# A minibinder on the helical face of a PhoU domain-containing protein

The target was a PhoU domain-containing protein from Sphingomonadales, possibly represented here by a single domain.

Target sequence: MTKRIDETSASLCAAVADEIRHARDLIEGLATQLVSDERFVTDYLDALQAFDLIIQHMDESADLLGRVADGHDIAGALARIRLNVMQHRLNNALAGE

Starting minibinder, 92 residues: SEEKKERIAEIALEFIEKIEEIPKAGEVSDHLEEMRRIAEGPEGASIRDLKRVGVLIFGVMLAVVPDEEEKRELRDIKYEFDRLLDELEEAQ

Backbone model:
């Protein structure tokens, strides 16, 4: 194992985390406009819940990749996920390896 | 269960109290009033009523909470609210 492979993987994780945060900012901007409209909150409750869940997934994903980039081991990084459904799915995916 | 509804309502009231301490809270007073109405009568609240409270928590956080440390504390409250609501919905 070489340091260049490890540093490159960490740099990629950090870069992908940043890209997720850029995308999250765009979605958050749209959600902010929609939620400020009382008619949307009343008429489109389930759709607004989906925006909320998407933003939570994006935040948790970026934070996970940031922890990995900072040198946390995978098990420790996954344990810090607060969105239980996401944590369960990721644990299952890694167990299937 | 009715115990989970009561806990969910307590979390919503805790969120409202924290928002009422912020200078911009007046900008979302109608949202806070609606949340409080539902949370103060939790035994009569439907799952849909509680989902509406969750959307209102989300919208209030986006509208008036600029400070990252404050957002983090409120995000923790929101995650607990959503966890209990998911459990309540699954039990039905």
């Amino acid at each position: 194992m070489t340091k260049r492979i490890d540093e490159t993987s960490a740099s990629l994780c950090a870069a992908v985390a940043d890209e997720i945060r850029h995308a999250r900012d765009l979605i958050e901007g749209l959600a902010t406009q929609l939620v400020s409209d009382e008619r949307f909150v009343t008429d489109y409750l389930d759709a607004l819940q989906a925006f909320d869940l998407i933003i939570q997934h994006m935040d948790e994903s970026a934070d996970l990749l940031g922890r990995v980039a900072d040198g946390h081991d995978i098990a420790g990084a996954l344990a810090r996920i607060r969105l239980n459904v996401m944590q369960h799915r990721l644990n299952n995916a890694l167990a299937g390896e | 269960s009715e115990e989970k509804k009561e806990r969910i309502a307590e979390i919503a009231l805790e969120f409202i109290e924290k928002i009422e301490e912020i200078p911009k809270a007046g900008e979302v007073s109608d949202h806070l009033e609606e949340m409080r109405r539902i949370a103060e009568g939790p035994e009569g609240a439907s799952i849909r009523d509680l989902k509406r409270v969750g959307v209102l928590i989300f919208g209030v956080m986006l509208a008036v909470v600029p400070d990252e440390e404050e957002k983090r504390e409120l995000r923790d409250i929101k995650y607990e609210f959503d966890r209990l609501l998911d459990e309540l919905e699954e039990a039905q």

The site was largely helical. It combined hydrophobic target residues such as Val35, Leu45 and Leu48 with acidic ones such as Glu28, Glu38 and Asp52, and extended to a target loop bearing Arg82 and Leu83. The binder met this surface with its third and fourth helices.

All structures and binding outcomes described here were computed rather than measured. Residues belong to the binder unless assigned to the target.

## The two contact helices

Round 1 introduced L56K, and the modelled interface improved. Leu56 had only grazed target Val41, whereas lysine packed against it and formed a salt bridge with target Glu38. A hydrocarbon stem with a charged tip probably suited this boundary between nonpolar and acidic surface. Elsewhere, the Gly59 backbone gained a hydrogen bond to target Thr32, while Phe58 lost some packing. This design became the running best.

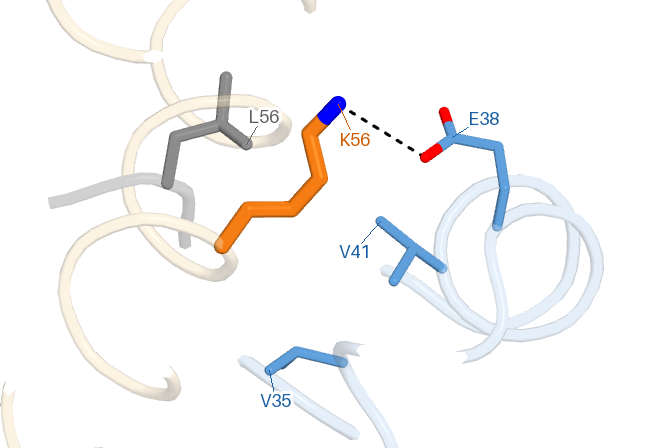
L56K beside target Val35, Glu38 and Val41, with the old side chain gray, the new one orange and target residues blue. Each close-up shows one of several predicted models, with close polar atoms joined by dashes; the text goes by what most predictions agree on, which may be fewer bonds.

In round 2, Y79R ranked lower and was dropped. Tyrosine had rested on target Gln56 and Leu83. Arginine formed salt bridges with target Asp52 and Asp59, but left the leucine and approached target Arg82. Lost packing and charge repulsion may have outweighed the new ion pairs.

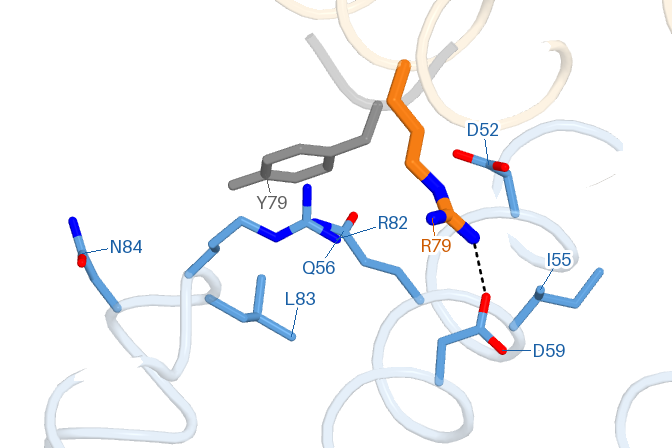
Y79R among target Asp52, Gln56, Asp59, Arg82 and Leu83.

The calculation strongly disfavored V55T+K78Y in round 3. Val55 had nestled against target Leu45, Leu48 and Gln49, and Lys78 had paired with target Asp52. No reliable pose emerged for the variant, so a hydroxyl in a nonpolar patch and the missing charge remained only possible causes.

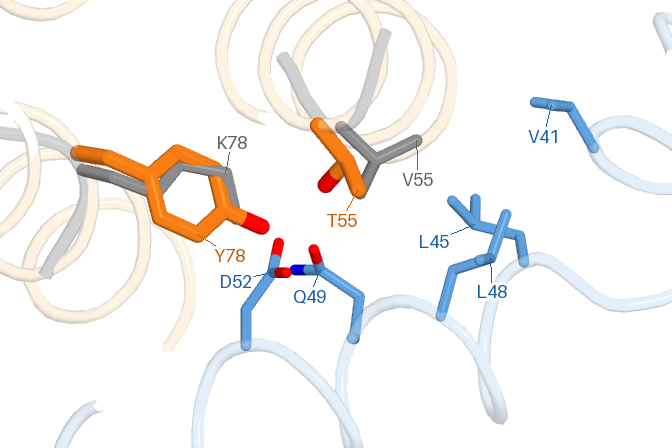
V55T+K78Y laid onto the earlier pose, near target Leu45, Leu48, Gln49 and Asp52.

With L62K+D82L in round 4, the modelled interface deteriorated. Lys62 replaced packing against target Glu28 with a salt bridge. Leu82 removed a negative charge beside target Asp52 but surrendered a hydrogen bond to target Gln49. The Gly59 backbone bond also disappeared, and neither mutation could be blamed alone.

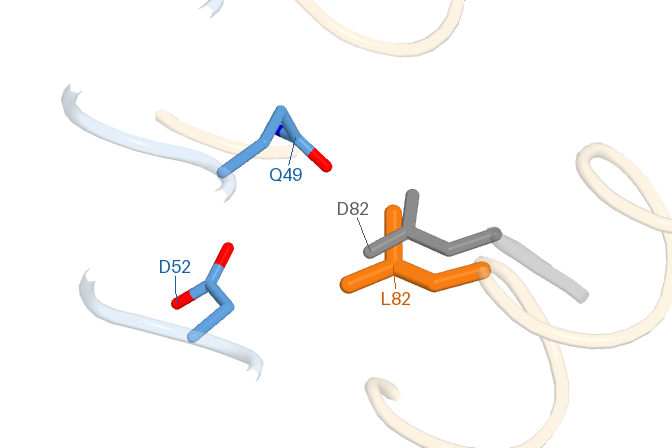
D82L beside target Gln49 and Asp52.

## The middle of helix 3 and the target loop

G59F, in round 5, was disfavored. Phenylalanine reached a broad patch including target Val35, Leu48 and Phe51, but the backbone bond to target Thr32 and the Lys56 salt bridge were lost. Glycine may have allowed a close approach that the ring disturbed.

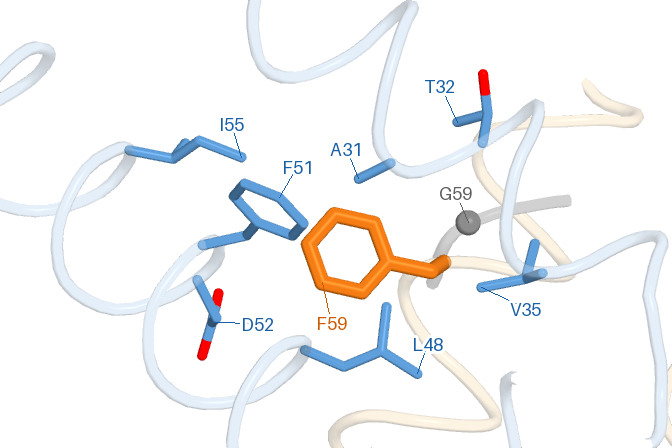
G59F among target Thr32, Val35, Leu48 and Phe51.

Round 6 combined G59K+Y79R and ranked far lower. Lys59 exchanged the backbone bond for a hydrogen bond to target Ser36, Arg79 again lay near target Arg82, and Val55 lost target Leu45 and Leu48. Since Y79R alone had cost less, a long side chain at position 59 probably added to the damage.

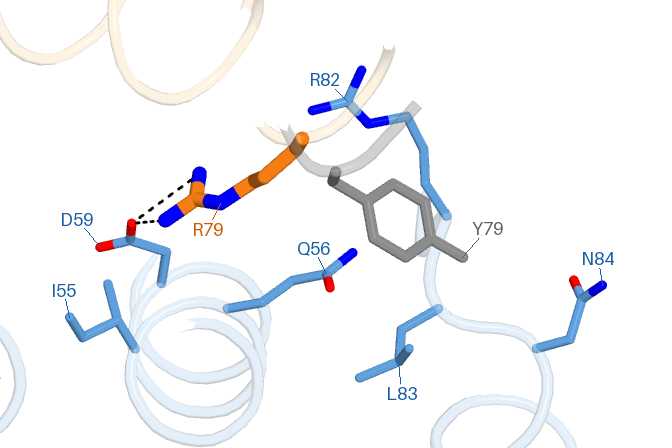
Y79R near target Gln56, Asp59 and Arg82.

In round 7, V60H+L62I was favored by the calculation, and both mutations were carried forward. Valine had scarcely reached target Val35, whereas histidine lay against target Val35 and Ser36. Ile62 kept leucine's contact with target Glu28. The wider packing offered a plausible explanation, although the mutations were not tested separately.

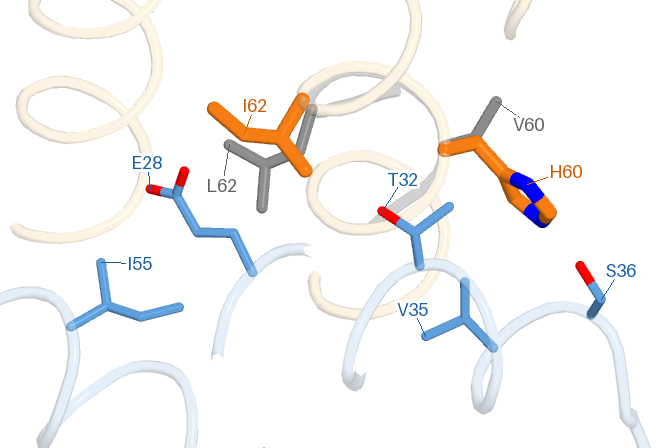
V60H+L62I with target Glu28, Thr32, Val35 and Ser36.

F58L+Y79L ranked lower in round 8. Phe58 had leaned on target Ile55, but the smaller leucine merely brushed target Asp52. Leu79 retained tyrosine's partners and added target Arg82. The contacts suggested a loss at position 58 without isolating it.

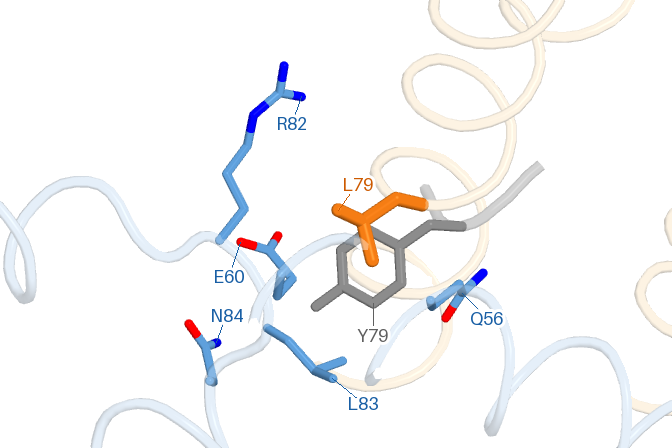
Y79L beside target Gln56, Arg82 and Leu83.

## The charged flanks

Round 9 brought H31K+D76Q, and the modelled interface deteriorated. His31 had been marginally in contact with target Glu38, and lysine found no steady partner. Gln76 reduced a salt bridge with target Arg82 to a hydrogen bond, possibly loosening the modelled hold on the loop. Phe58 and His60 also lost packing.

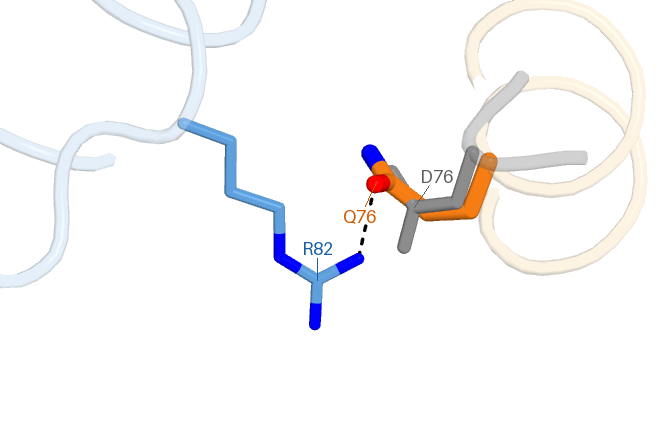
D76Q opposite target Arg82.

K51V+R75Q was strongly disfavored in round 10. Lys51 had made only glancing contacts, whereas Arg75 had paired with target Glu28 and lain against target Arg24 and Ile55. Losing the arginine may have mattered, but the variant could not be placed with confidence, leaving its contacts unknown.

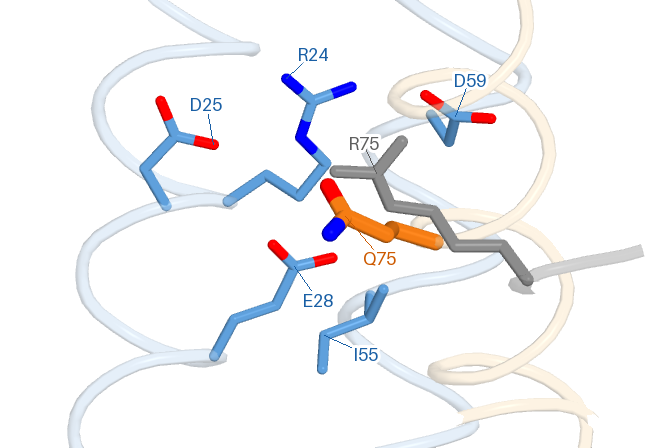
R75Q laid onto the earlier pose, near target Arg24, Glu28 and Ile55.

In round 11, K56R+R72P ranked far lower. Arg56 kept target Val41 but lacked the bridge to target Glu38, and Pro72 gave up the bridge to target Asp63. Proline, which cannot donate a backbone hydrogen bond, might also have disturbed helix 4.

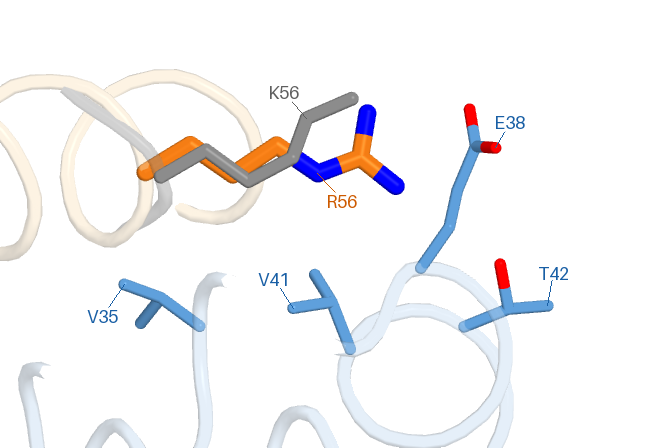
K56R near target Val35, Glu38, Val41 and Thr42.

R48K+R75L, in round 12, was disfavored by the calculation. Lys48 lost arginine's salt bridge to target Asp46 and most of its contact with target Leu45. Leu75 settled against target Gln56 and Asp59, abandoning target Glu28. Lys71 paired with that glutamate instead, apparently without making up the losses.

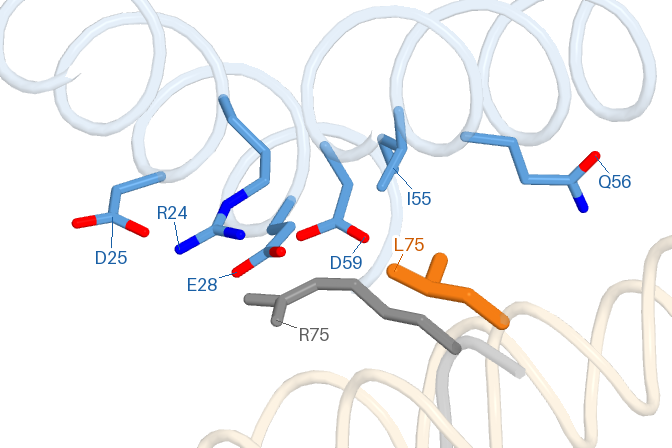
R75L among target Arg24, Glu28, Gln56 and Asp59.

With R48N+K56Y in round 13, the modelled interface deteriorated sharply. Asn48 still touched target Leu45, and Tyr56 lay against target Val35, but their predecessors' bridges to target Asp46 and Glu38 were gone. Removing positive charge here was probably costly, even though Lys51 took over the aspartate.

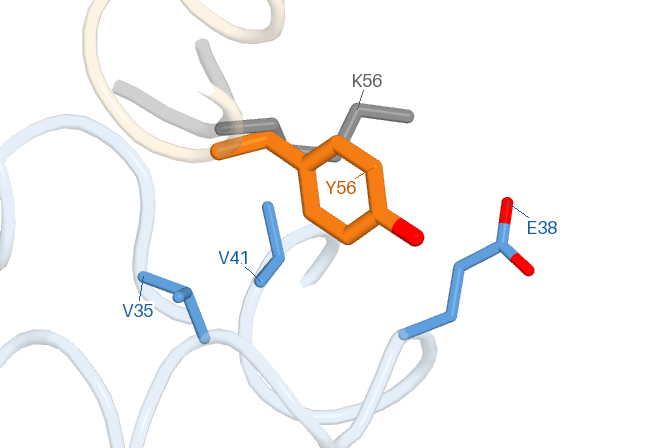
K56Y beside target Val35, Glu38 and Val41.

## Packing at the ends of the site

Round 14 tested E70A+Y79M, which ranked higher and became the running best. Position 70 had no steady target contact before or after. Methionine kept tyrosine's packing against target Gln56 and Leu83 and added target Glu60 and Arg82, while Arg75 gained a bridge to target Asp25. A flexible, uncharged chain plausibly fitted the loop well, though a contribution from Ala70 could not be excluded.

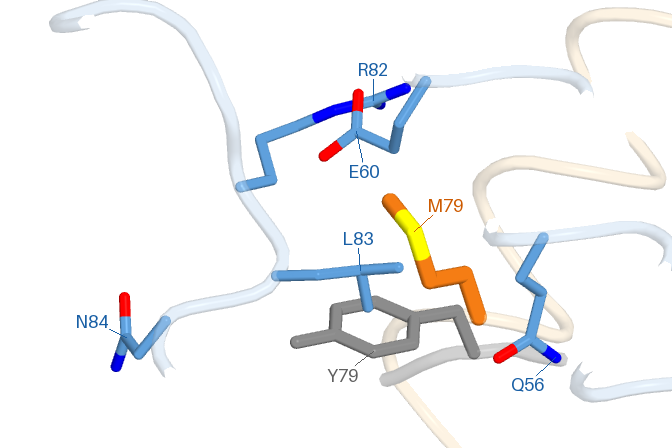
Y79M among target Gln56, Glu60, Arg82 and Leu83.

R52I was disfavored in round 15. Isoleucine touched target Val41 and Leu45 just as arginine had, so the local contacts did not explain the result. Packing lost at Val55 and Met79 hinted at a shift of the whole binder.

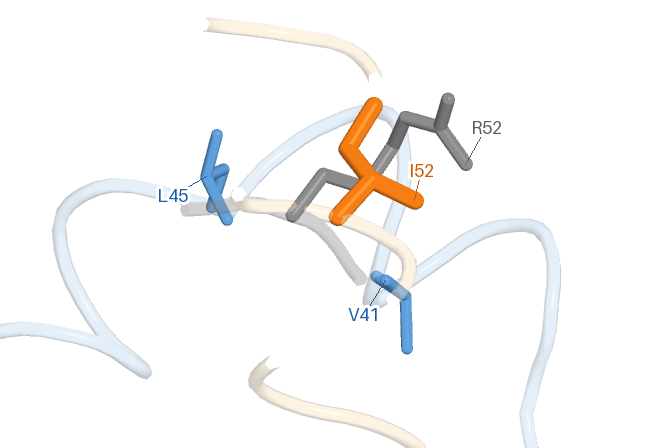
R52I against target Val41 and Leu45.

## Basic side chains and their neighbors

In round 16, R72E+E90A left the ranking essentially unchanged and was not retained. Glu72 replaced a bridge to target Asp63 with a like-charge approach, but also removed arginine's repulsion with target Arg21. These effects may have cancelled. Position 90 had no steady contact in either form.

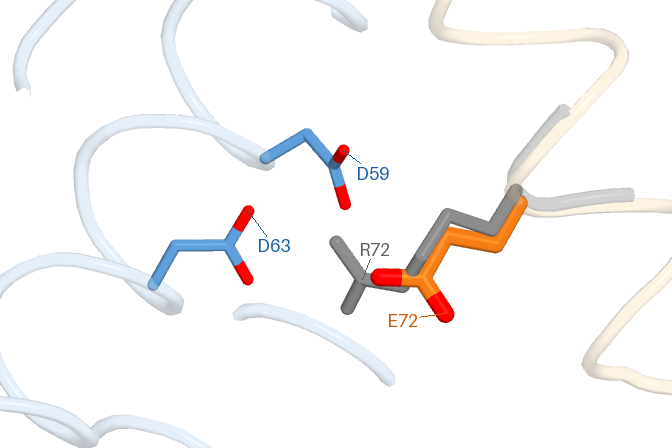
R72E near target Asp59 and Asp63.

R72L+R75K ranked far lower in round 17. Leu72 lost the bridge to target Asp63 and only skimmed target Arg82. Lys75 still paired with target Glu28 but exchanged target Asp25 for Asp59. The tolerance seen at position 72 pointed toward a preference for arginine at 75, although leucine could have carried its own cost.

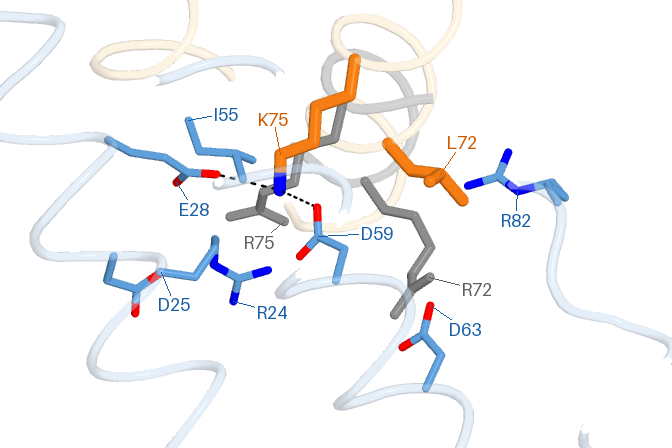
R72L+R75K among target Asp25, Glu28, Asp59, Asp63 and Arg82.

Round 18 tried K56R alone, and the modelled interface deteriorated. Arginine preserved both the bridge to target Glu38 and the packing against target Val41. The contacts therefore left the preference for lysine unexplained.

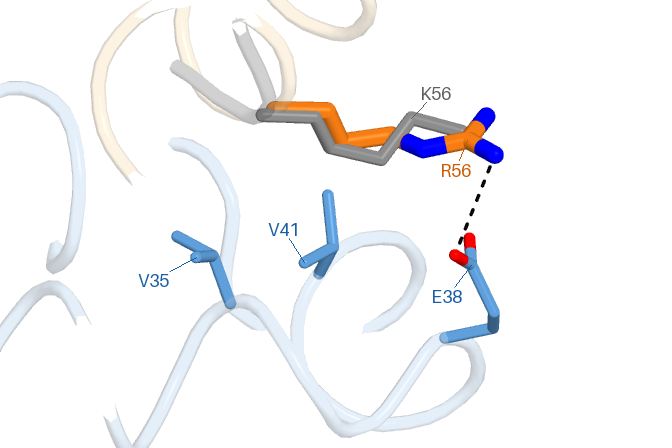
K56R beside target Val35, Glu38 and Val41.

In round 19, R52F+F58Y was strongly disfavored. Both positions kept their packing partners, and the tyrosine added a hydrogen bond to target Glu28. However, Arg48 and Val55 lost target Leu45, suggesting that the new side chains were accommodated at their neighbors' expense.

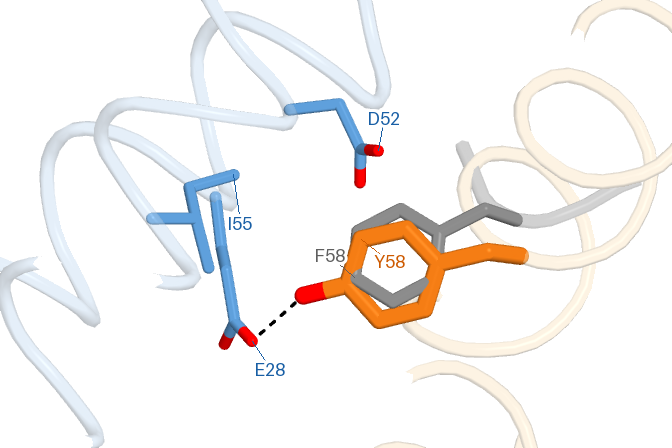
F58Y with target Glu28, Asp52 and Ile55.

## The assembled interface

The overall best was the design from round 14, carrying L56K+V60H+L62I+E70A+Y79M. It ranked far higher than the start, and its interface was predicted with confidence.

Final sequence: SEEKKERIAEIALEFIEKIEEIPKAGEVSDHLEEMRRIAEGPEGASIRDLKRVGVKIFGHMIAVVPDEEAKRELRDIKMEFDRLLDELEEAQ

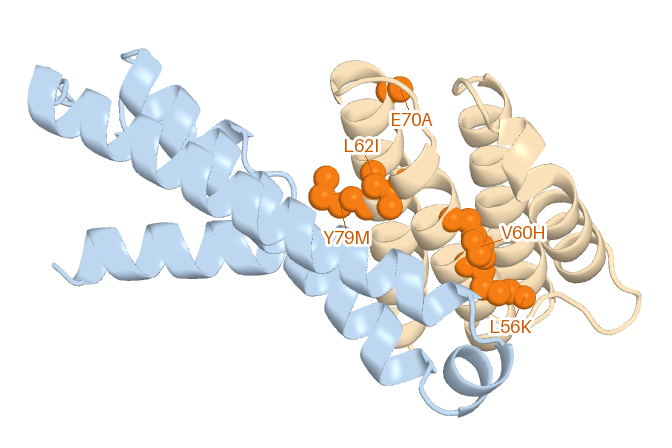
The final complex, with the target pale blue, the binder pale orange and side chains that differ from the start as orange spheres.

On helix 3, the predictions favored close packing bordered by positive charge. Single mutations gave the clearest preferences: lysine at 56 beside target Glu38, glycine at 59 against target Thr32, and arginine over isoleucine at 52. Paired mutations suggested a nonpolar Val55 against target Leu45 and Leu48, an aromatic Phe58 on target Ile55, a long Arg48, and His60 together with Ile62.

On helix 4, the favored design set Arg75 opposite target Asp25 and Glu28, Asp76 opposite target Arg82, Lys78 opposite target Asp52, and a flexible, neutral Met79 against the loop. Each of these preferences rested on paired mutations.

The predictions argued against bulk at position 59, arginine at 56 or 79, and most combinations that removed salt bridges. Even exchanges between lysine and arginine could be costly, and new ion pairs or hydrogen bonds often failed to raise the ranking when established packing was lost.